# Editing a nanobody against an Hpt domain-containing protein

Our target was a bacterial Hpt domain-containing protein: MDLKELGENLGLELDEFVEIVKLFVSTADSDIEKIKNAIWKKDAESASEAAHSLKGSAGNLGFMEMSDIALNAEKNASDNNLTGFEDVTKILTEKLNEVKSLLQKL

The starting nanobody, numbered sequentially like the target: QVQLQESGGGLVQAGGSLRLSCAASGTISDFLTVGWYRQAPGKERELVAGILRKGVALYADSVKSRFTISRDNAKNTVYLQMNSLKPEDTAVYYCAARRRRKRGKSYWGQGTQVTVSS

This is the structural model for those sequences.
Amino acid sequence: MDLKELGENLGLELDEFVEIVKLFVSTADSDIEKIKNAIWKKDAESASEAAHSLKGSAGNLGFMEMSDIALNAEKNASDNNLTGFEDVTKILTEKLNEVKSLLQKL
Amino acid sequence: QVQLQESGGGLVQAGGSLRLSCAASGTISDFLTVGWYRQAPGKERELVAGILRKGVALYADSVKSRFTISRDNAKNTVYLQMNSLKPEDTAVYYCAARRRRKRGKSYWGQGTQVTVSS
């Protein structure tokens, strides 16, 4: 995964894209925490809303693995199914850490 | 040619609220991103909130939960609602819009001053 290439696919220079990715990391951290809290509270609606937000932000920036995982989570949560969501949040956190690592190498 | 005009800045006490507007002369929905930047004296300009295609909103850690960015395509305007303002939020706020790379153009407003007194 190459942030310069992802930015170019969106028509942004690397410095412009990096600014937006930093905001994405902040927002995605919050969305993942909301999903974790929703699991604990057994609140499928909150999980679905947070997954929807993460799907949209990741998809807009081209982080398609995260977006696809979030889409599936959104669908399952909207059906009141939180089975396996602890693993979902673990995988999403790992993917987000990969993005954070790319920012640190700049 | 697109022109951006910010409004809504001013002086407010800590804990107060302000709503900034960024009105565009061109179609705002044609832009890939519209963002609010701020620059405090002696500091670098920073992006604090952005709105992407399909209305996806992103926020910096320093402003999340207190600031809300939104877009009204019918009015060709982007808003920044700023609640629970702190003296640290004092800055000139700029609206900026960016097109896809093949067009290469970014558009900036002239800025609006926000001053938060303790």

Every structure and binding effect here was predicted by computation, with no laboratory measurements.

## V56→T/Y59→G

We began in the nanobody's CDR2 with V56→T/Y59→G, which was predicted to diminish binding greatly. V56 had packed against target G56, S57 and N60. Threonine hydrogen-bonded to N60 but packed only against S57, while glycine kept position 59's backbone hydrogen bonds to target S26 and T27. Lost packing or a looser backbone may have been responsible.

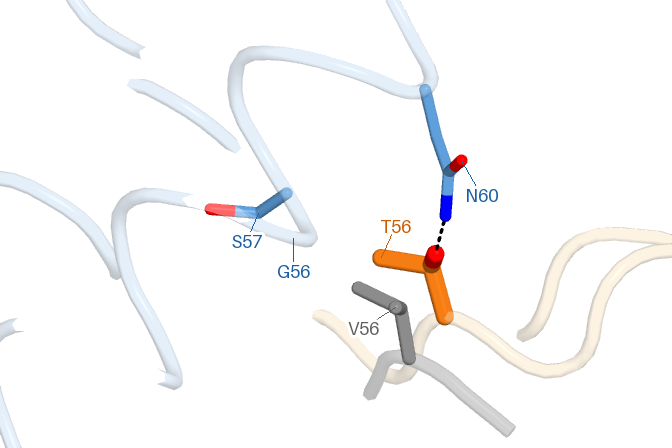
V56→T beside target G56, S57 and N60, with the old side chain gray, the new one orange and target residues blue. In every panel, a dashed line is a polar contact in that particular model; the text follows the consensus of the predictions, so the two can differ.

## L52→G

With the starting design still the running best, L52→G was predicted to diminish binding severely. This CDR2 leucine had rested against target N60. Glycine removed the side chain, and the variant could not be placed reliably on the target.

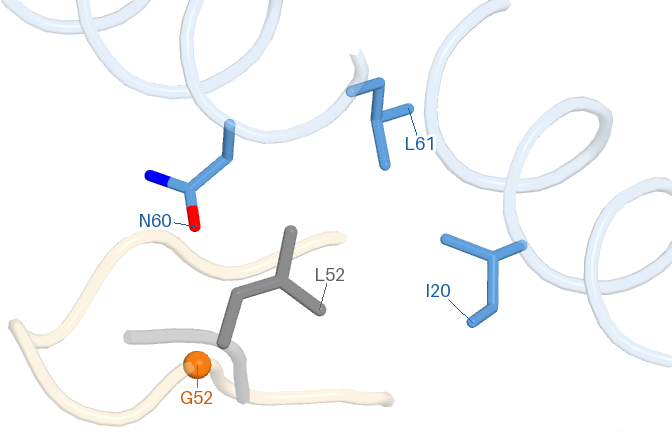
L52→G laid onto the earlier pose, near target I20, N60 and L61.

## L52→H

Histidine at the same position, L52→H, also greatly diminished predicted binding. Again no trustworthy pose emerged, so we cannot say what the polar ring touched.

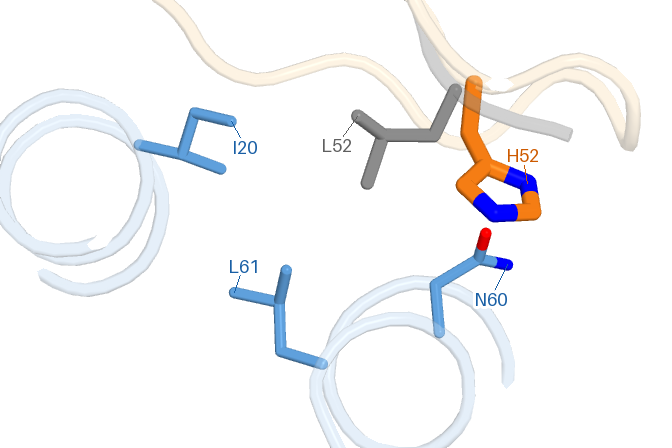
L52→H overlaid on the earlier pose, with target I20, N60 and L61.

## L52→F

L52→F was predicted to diminish binding sharply as well. Phenylalanine kept the contact with target N60 and reached the hydrophobic I20 and L61, while nanobody R101 lost its packing against target G11. The ring's contacts looked reasonable and do not explain the loss.

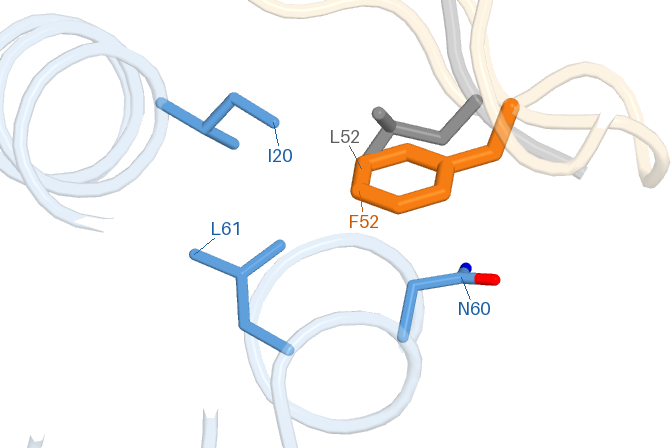
L52→F with target I20, N60 and L61.

## V56→T/R100→Q

Pairing V56→T with the CDR3 edit R100→Q diminished predicted binding. Threonine again traded packing on target G56 and N60 for a hydrogen bond, and position 100 only grazed target L10 and G11 either way. The repeated trade hints that valine fitted better, though threonine was never tested alone.

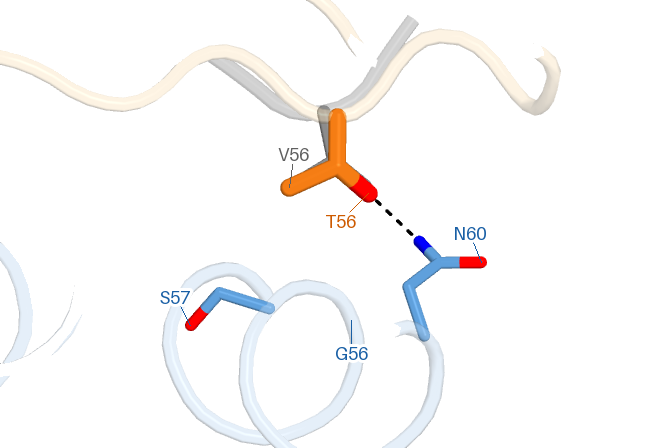
V56→T against target G56, S57 and N60.

## L52→F/K54→N

The CDR2 combination L52→F/K54→N was predicted to boost binding, and became the running best. F52 again packed against target I20, N60 and L61. K54 had made no lasting contact, whereas asparagine hydrogen-bonded to N60, a natural pairing of amides.

Since phenylalanine alone had fared badly, K54→N made the difference in its presence, perhaps by anchoring the loop around the ring. Whether asparagine would help alongside leucine remained untested.

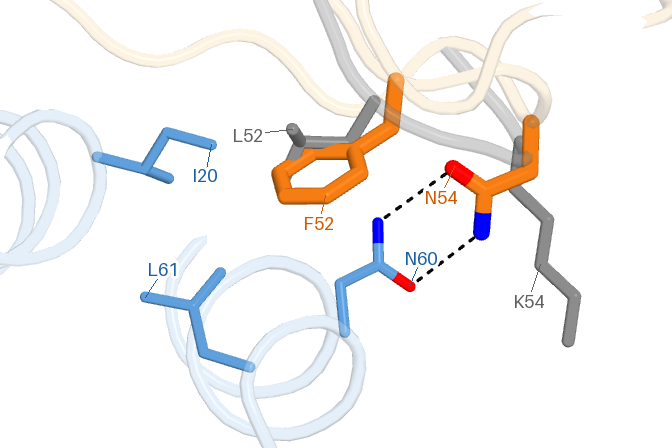
L52→F/K54→N beside target I20, N60 and L61.

## R101→G

On this new background, R101→G in CDR3 was predicted to diminish binding. The arginine had packed against target E13, formed a salt bridge with it, and shared a backbone hydrogen bond with target G11. Glycine merely brushed target L10 and G11, so losing that hold on the target's loop was the likely cost.

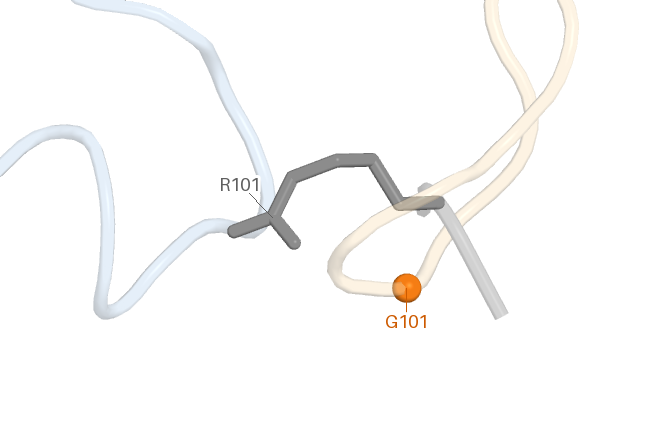
R101→G, with the old binder laid onto the new pose and no target residue close enough to draw.

## L58→I

Predicted binding was diminished by L58→I in CDR2. Leucine had lain against target L23, F24 and T27 on a helix. Isoleucine kept L23 and T27 but exchanged F24 for I20. Both side chains are hydrophobic and equal in size, so the position of the branch probably mattered.

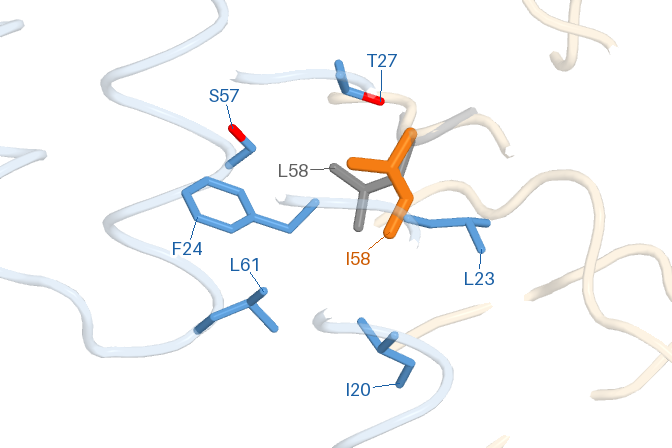
L58→I among target residues including I20, L23, F24 and T27.

## A57→L/S106→P

Next came A57→L in CDR2 with S106→P in CDR3, which greatly diminished predicted binding. Before and after, these positions only skimmed target T27 and E16, respectively. The contacts offer no explanation, though proline may have constrained CDR3 unfavorably.

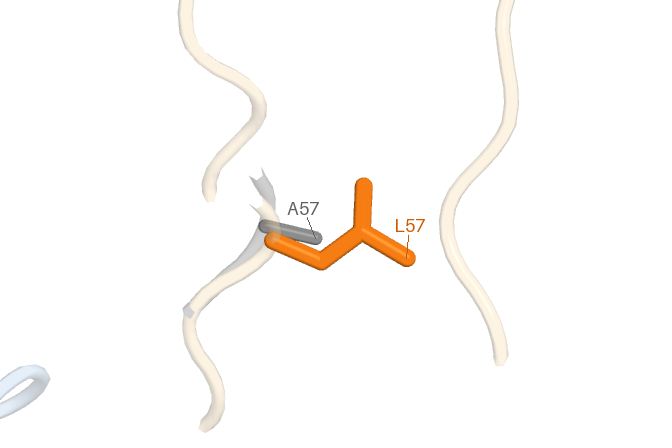
A57→L, with no target residue near enough to show.

## L58→S/Y59→N

L58→S/Y59→N was predicted to diminish binding drastically. L58 had covered target L23, F24 and T27, while Y59's backbone bonded to S26 and T27. The variant had no dependable pose. Small, polar serine plausibly suited that largely hydrophobic patch poorly, but we cannot separate the edits.

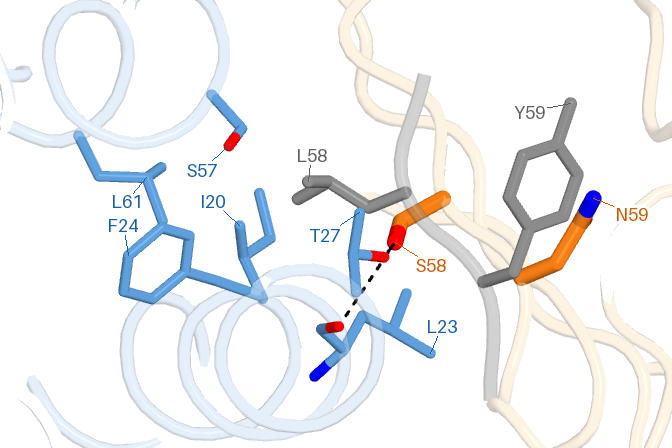
L58→S/Y59→N near target residues including L23, F24 and T27.

## V56→F/Y59→W

Larger aromatics, V56→F/Y59→W, diminished predicted binding. F56 touched target H52 and G56, giving up S57 and N60. W59 packed against target T27 and kept that backbone hydrogen bond, but lost the one to S26, as did framework K64. The extra bulk may have displaced this edge of the interface.

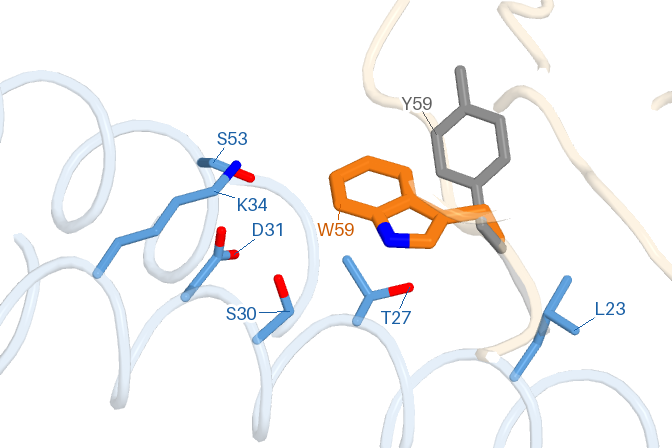
Y59→W near target residues including T27, S30, D31 and K34.

## R99→E

The charge reversal R99→E in CDR3 was predicted to boost binding, and was carried forward as the running best. Arginine had barely reached target L12, and glutamate made no stable contact.

Its neighbors changed, however. Nanobody R98 gained a hydrogen bond to the backbone of target G11, losing packing on E16 but keeping their salt bridge. Nanobody K102 now packed against G11. An acid within this strongly basic loop may have eased internal repulsion and let it settle differently.

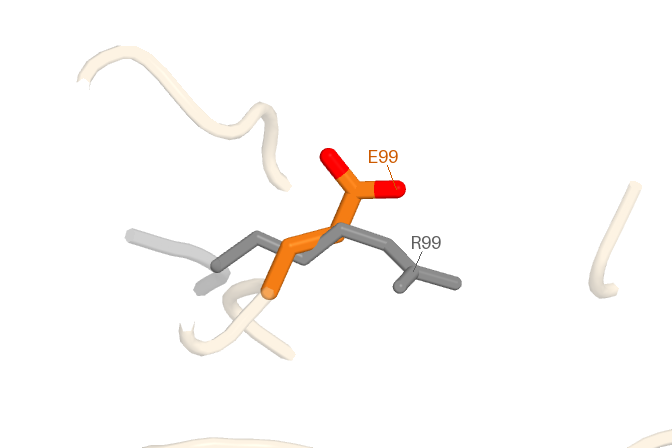
R99→E, with no target residue within drawing range.

## R101→G

With E99 in place, R101→G left predicted binding essentially unchanged, and was not kept. R101 now only brushed target G11, with no salt bridge to E13, so there was apparently less to lose than before. Nanobody K102 lost its G11 contact without evident cost.

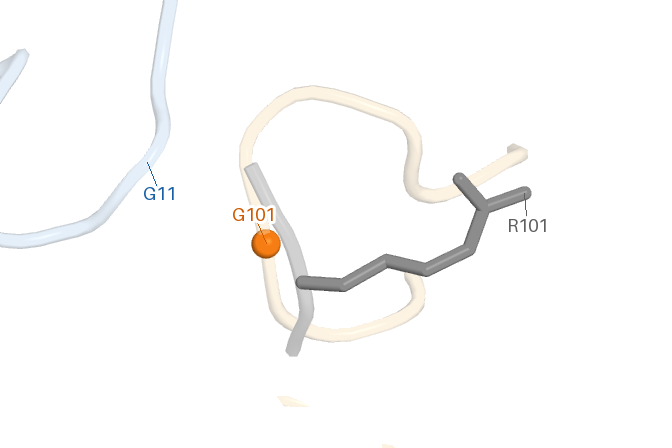
R101→G beside target G11.

## R98→I/R101→G

R98→I/R101→G was predicted to diminish binding steeply. Isoleucine preserved packing on target L12 but could supply neither the salt bridge to E16 nor the hydrogen bond to G11. G101 stayed peripheral. Because R101→G alone had been neutral on this background, the comparison pointed to R98 and its polar contacts.

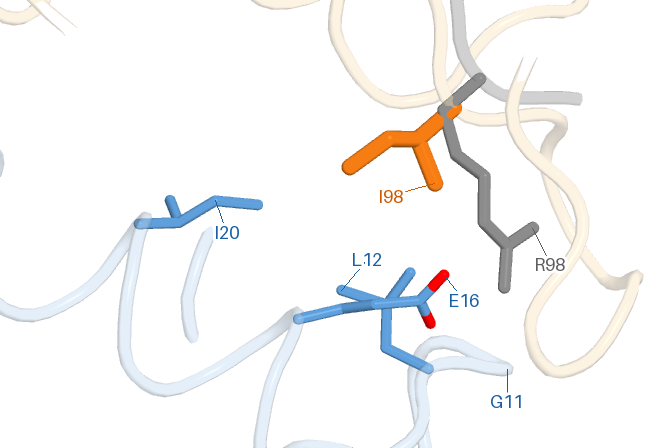
R98→I with target G11, L12, E16 and I20.

## L32→W

In CDR1, L32→W greatly diminished predicted binding. Leucine had packed against target L12, whereas tryptophan met L10 instead. Nanobody Y37, F52 and K102 lost packing on target E19, I20 and G11, respectively, suggesting that the large ring disturbed the wider fit.

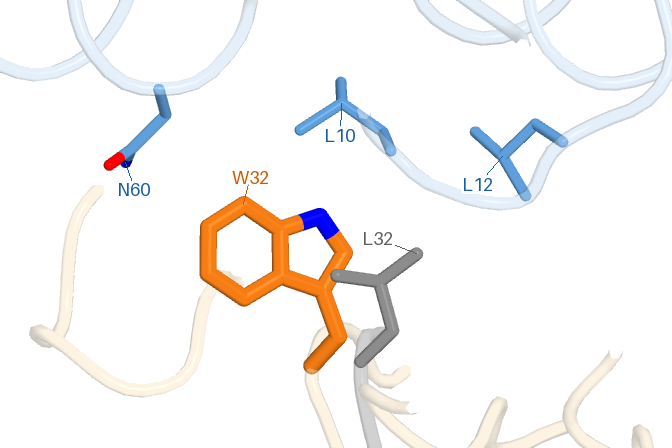
L32→W near target L10, L12 and N60.

## R101→G/G104→A

The CDR3 pair R101→G/G104→A was predicted to diminish binding. Position 101 still grazed target G11, and neither residue at 104 held a steady contact. K102 lost its packing on G11, but that had also happened with the neutral R101→G variant. This implicated G104→A, perhaps because the loop needed glycine's flexibility.

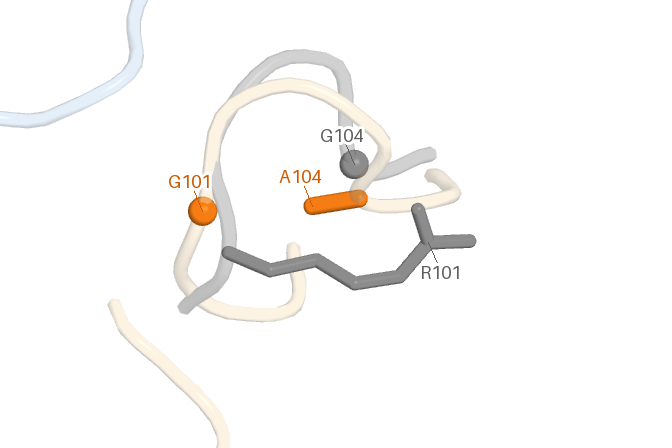
R101→G/G104→A, with no target residue close enough to appear.

## The final design and what the target wants

The overall best carried L52→F/K54→N/R99→E. It had a confidently modelled interface and was predicted to boost binding greatly over the start.

Its sequence: QVQLQESGGGLVQAGGSLRLSCAASGTISDFLTVGWYRQAPGKERELVAGIFRNGVALYADSVKSRFTISRDNAKNTVYLQMNSLKPEDTAVYYCAARERRKRGKSYWGQGTQVTVSS

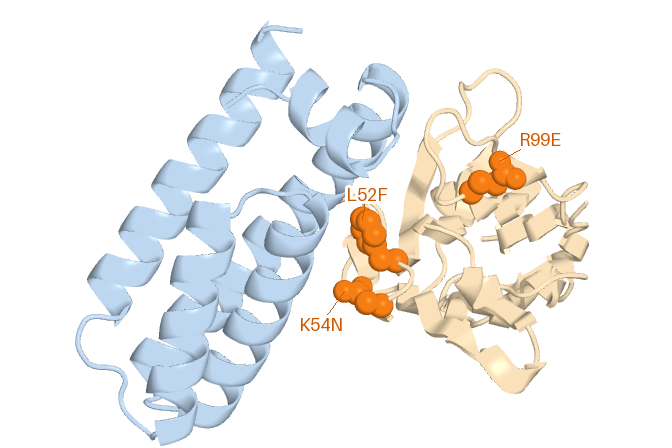
The final complex, with the target pale blue, the nanobody pale orange and side chains that differ from the start as orange spheres.

Along the target's helices, the predictions favored closely fitted hydrophobic side chains: nanobody L58 on target L23, F24 and T27, and V56 on G56, S57 and N60. They favored F52 against target I20 and L61 when N54 was there to hydrogen-bond to N60. Nanobody Y59, D61 and K64 supplied hydrogen bonds around target S26 and T27, while framework Y37 and L47 met E19, although of these only Y59 was edited.

At the target's loop, the predictions favored a modest hydrophobe at nanobody position 32 against L12, and arginine at 98 reaching G11 and the nearby E16. Just off the interface, they preferred glutamate at 99 and probably glycine at 104.

They argued against extra bulk at 32, glycine, histidine or phenylalanine without N54 at 52, altered branching at 58, and loss of R98's polar group. They also favored judging each edit with its neighbors, since the value of both F52 and R101 depended on the surrounding loop.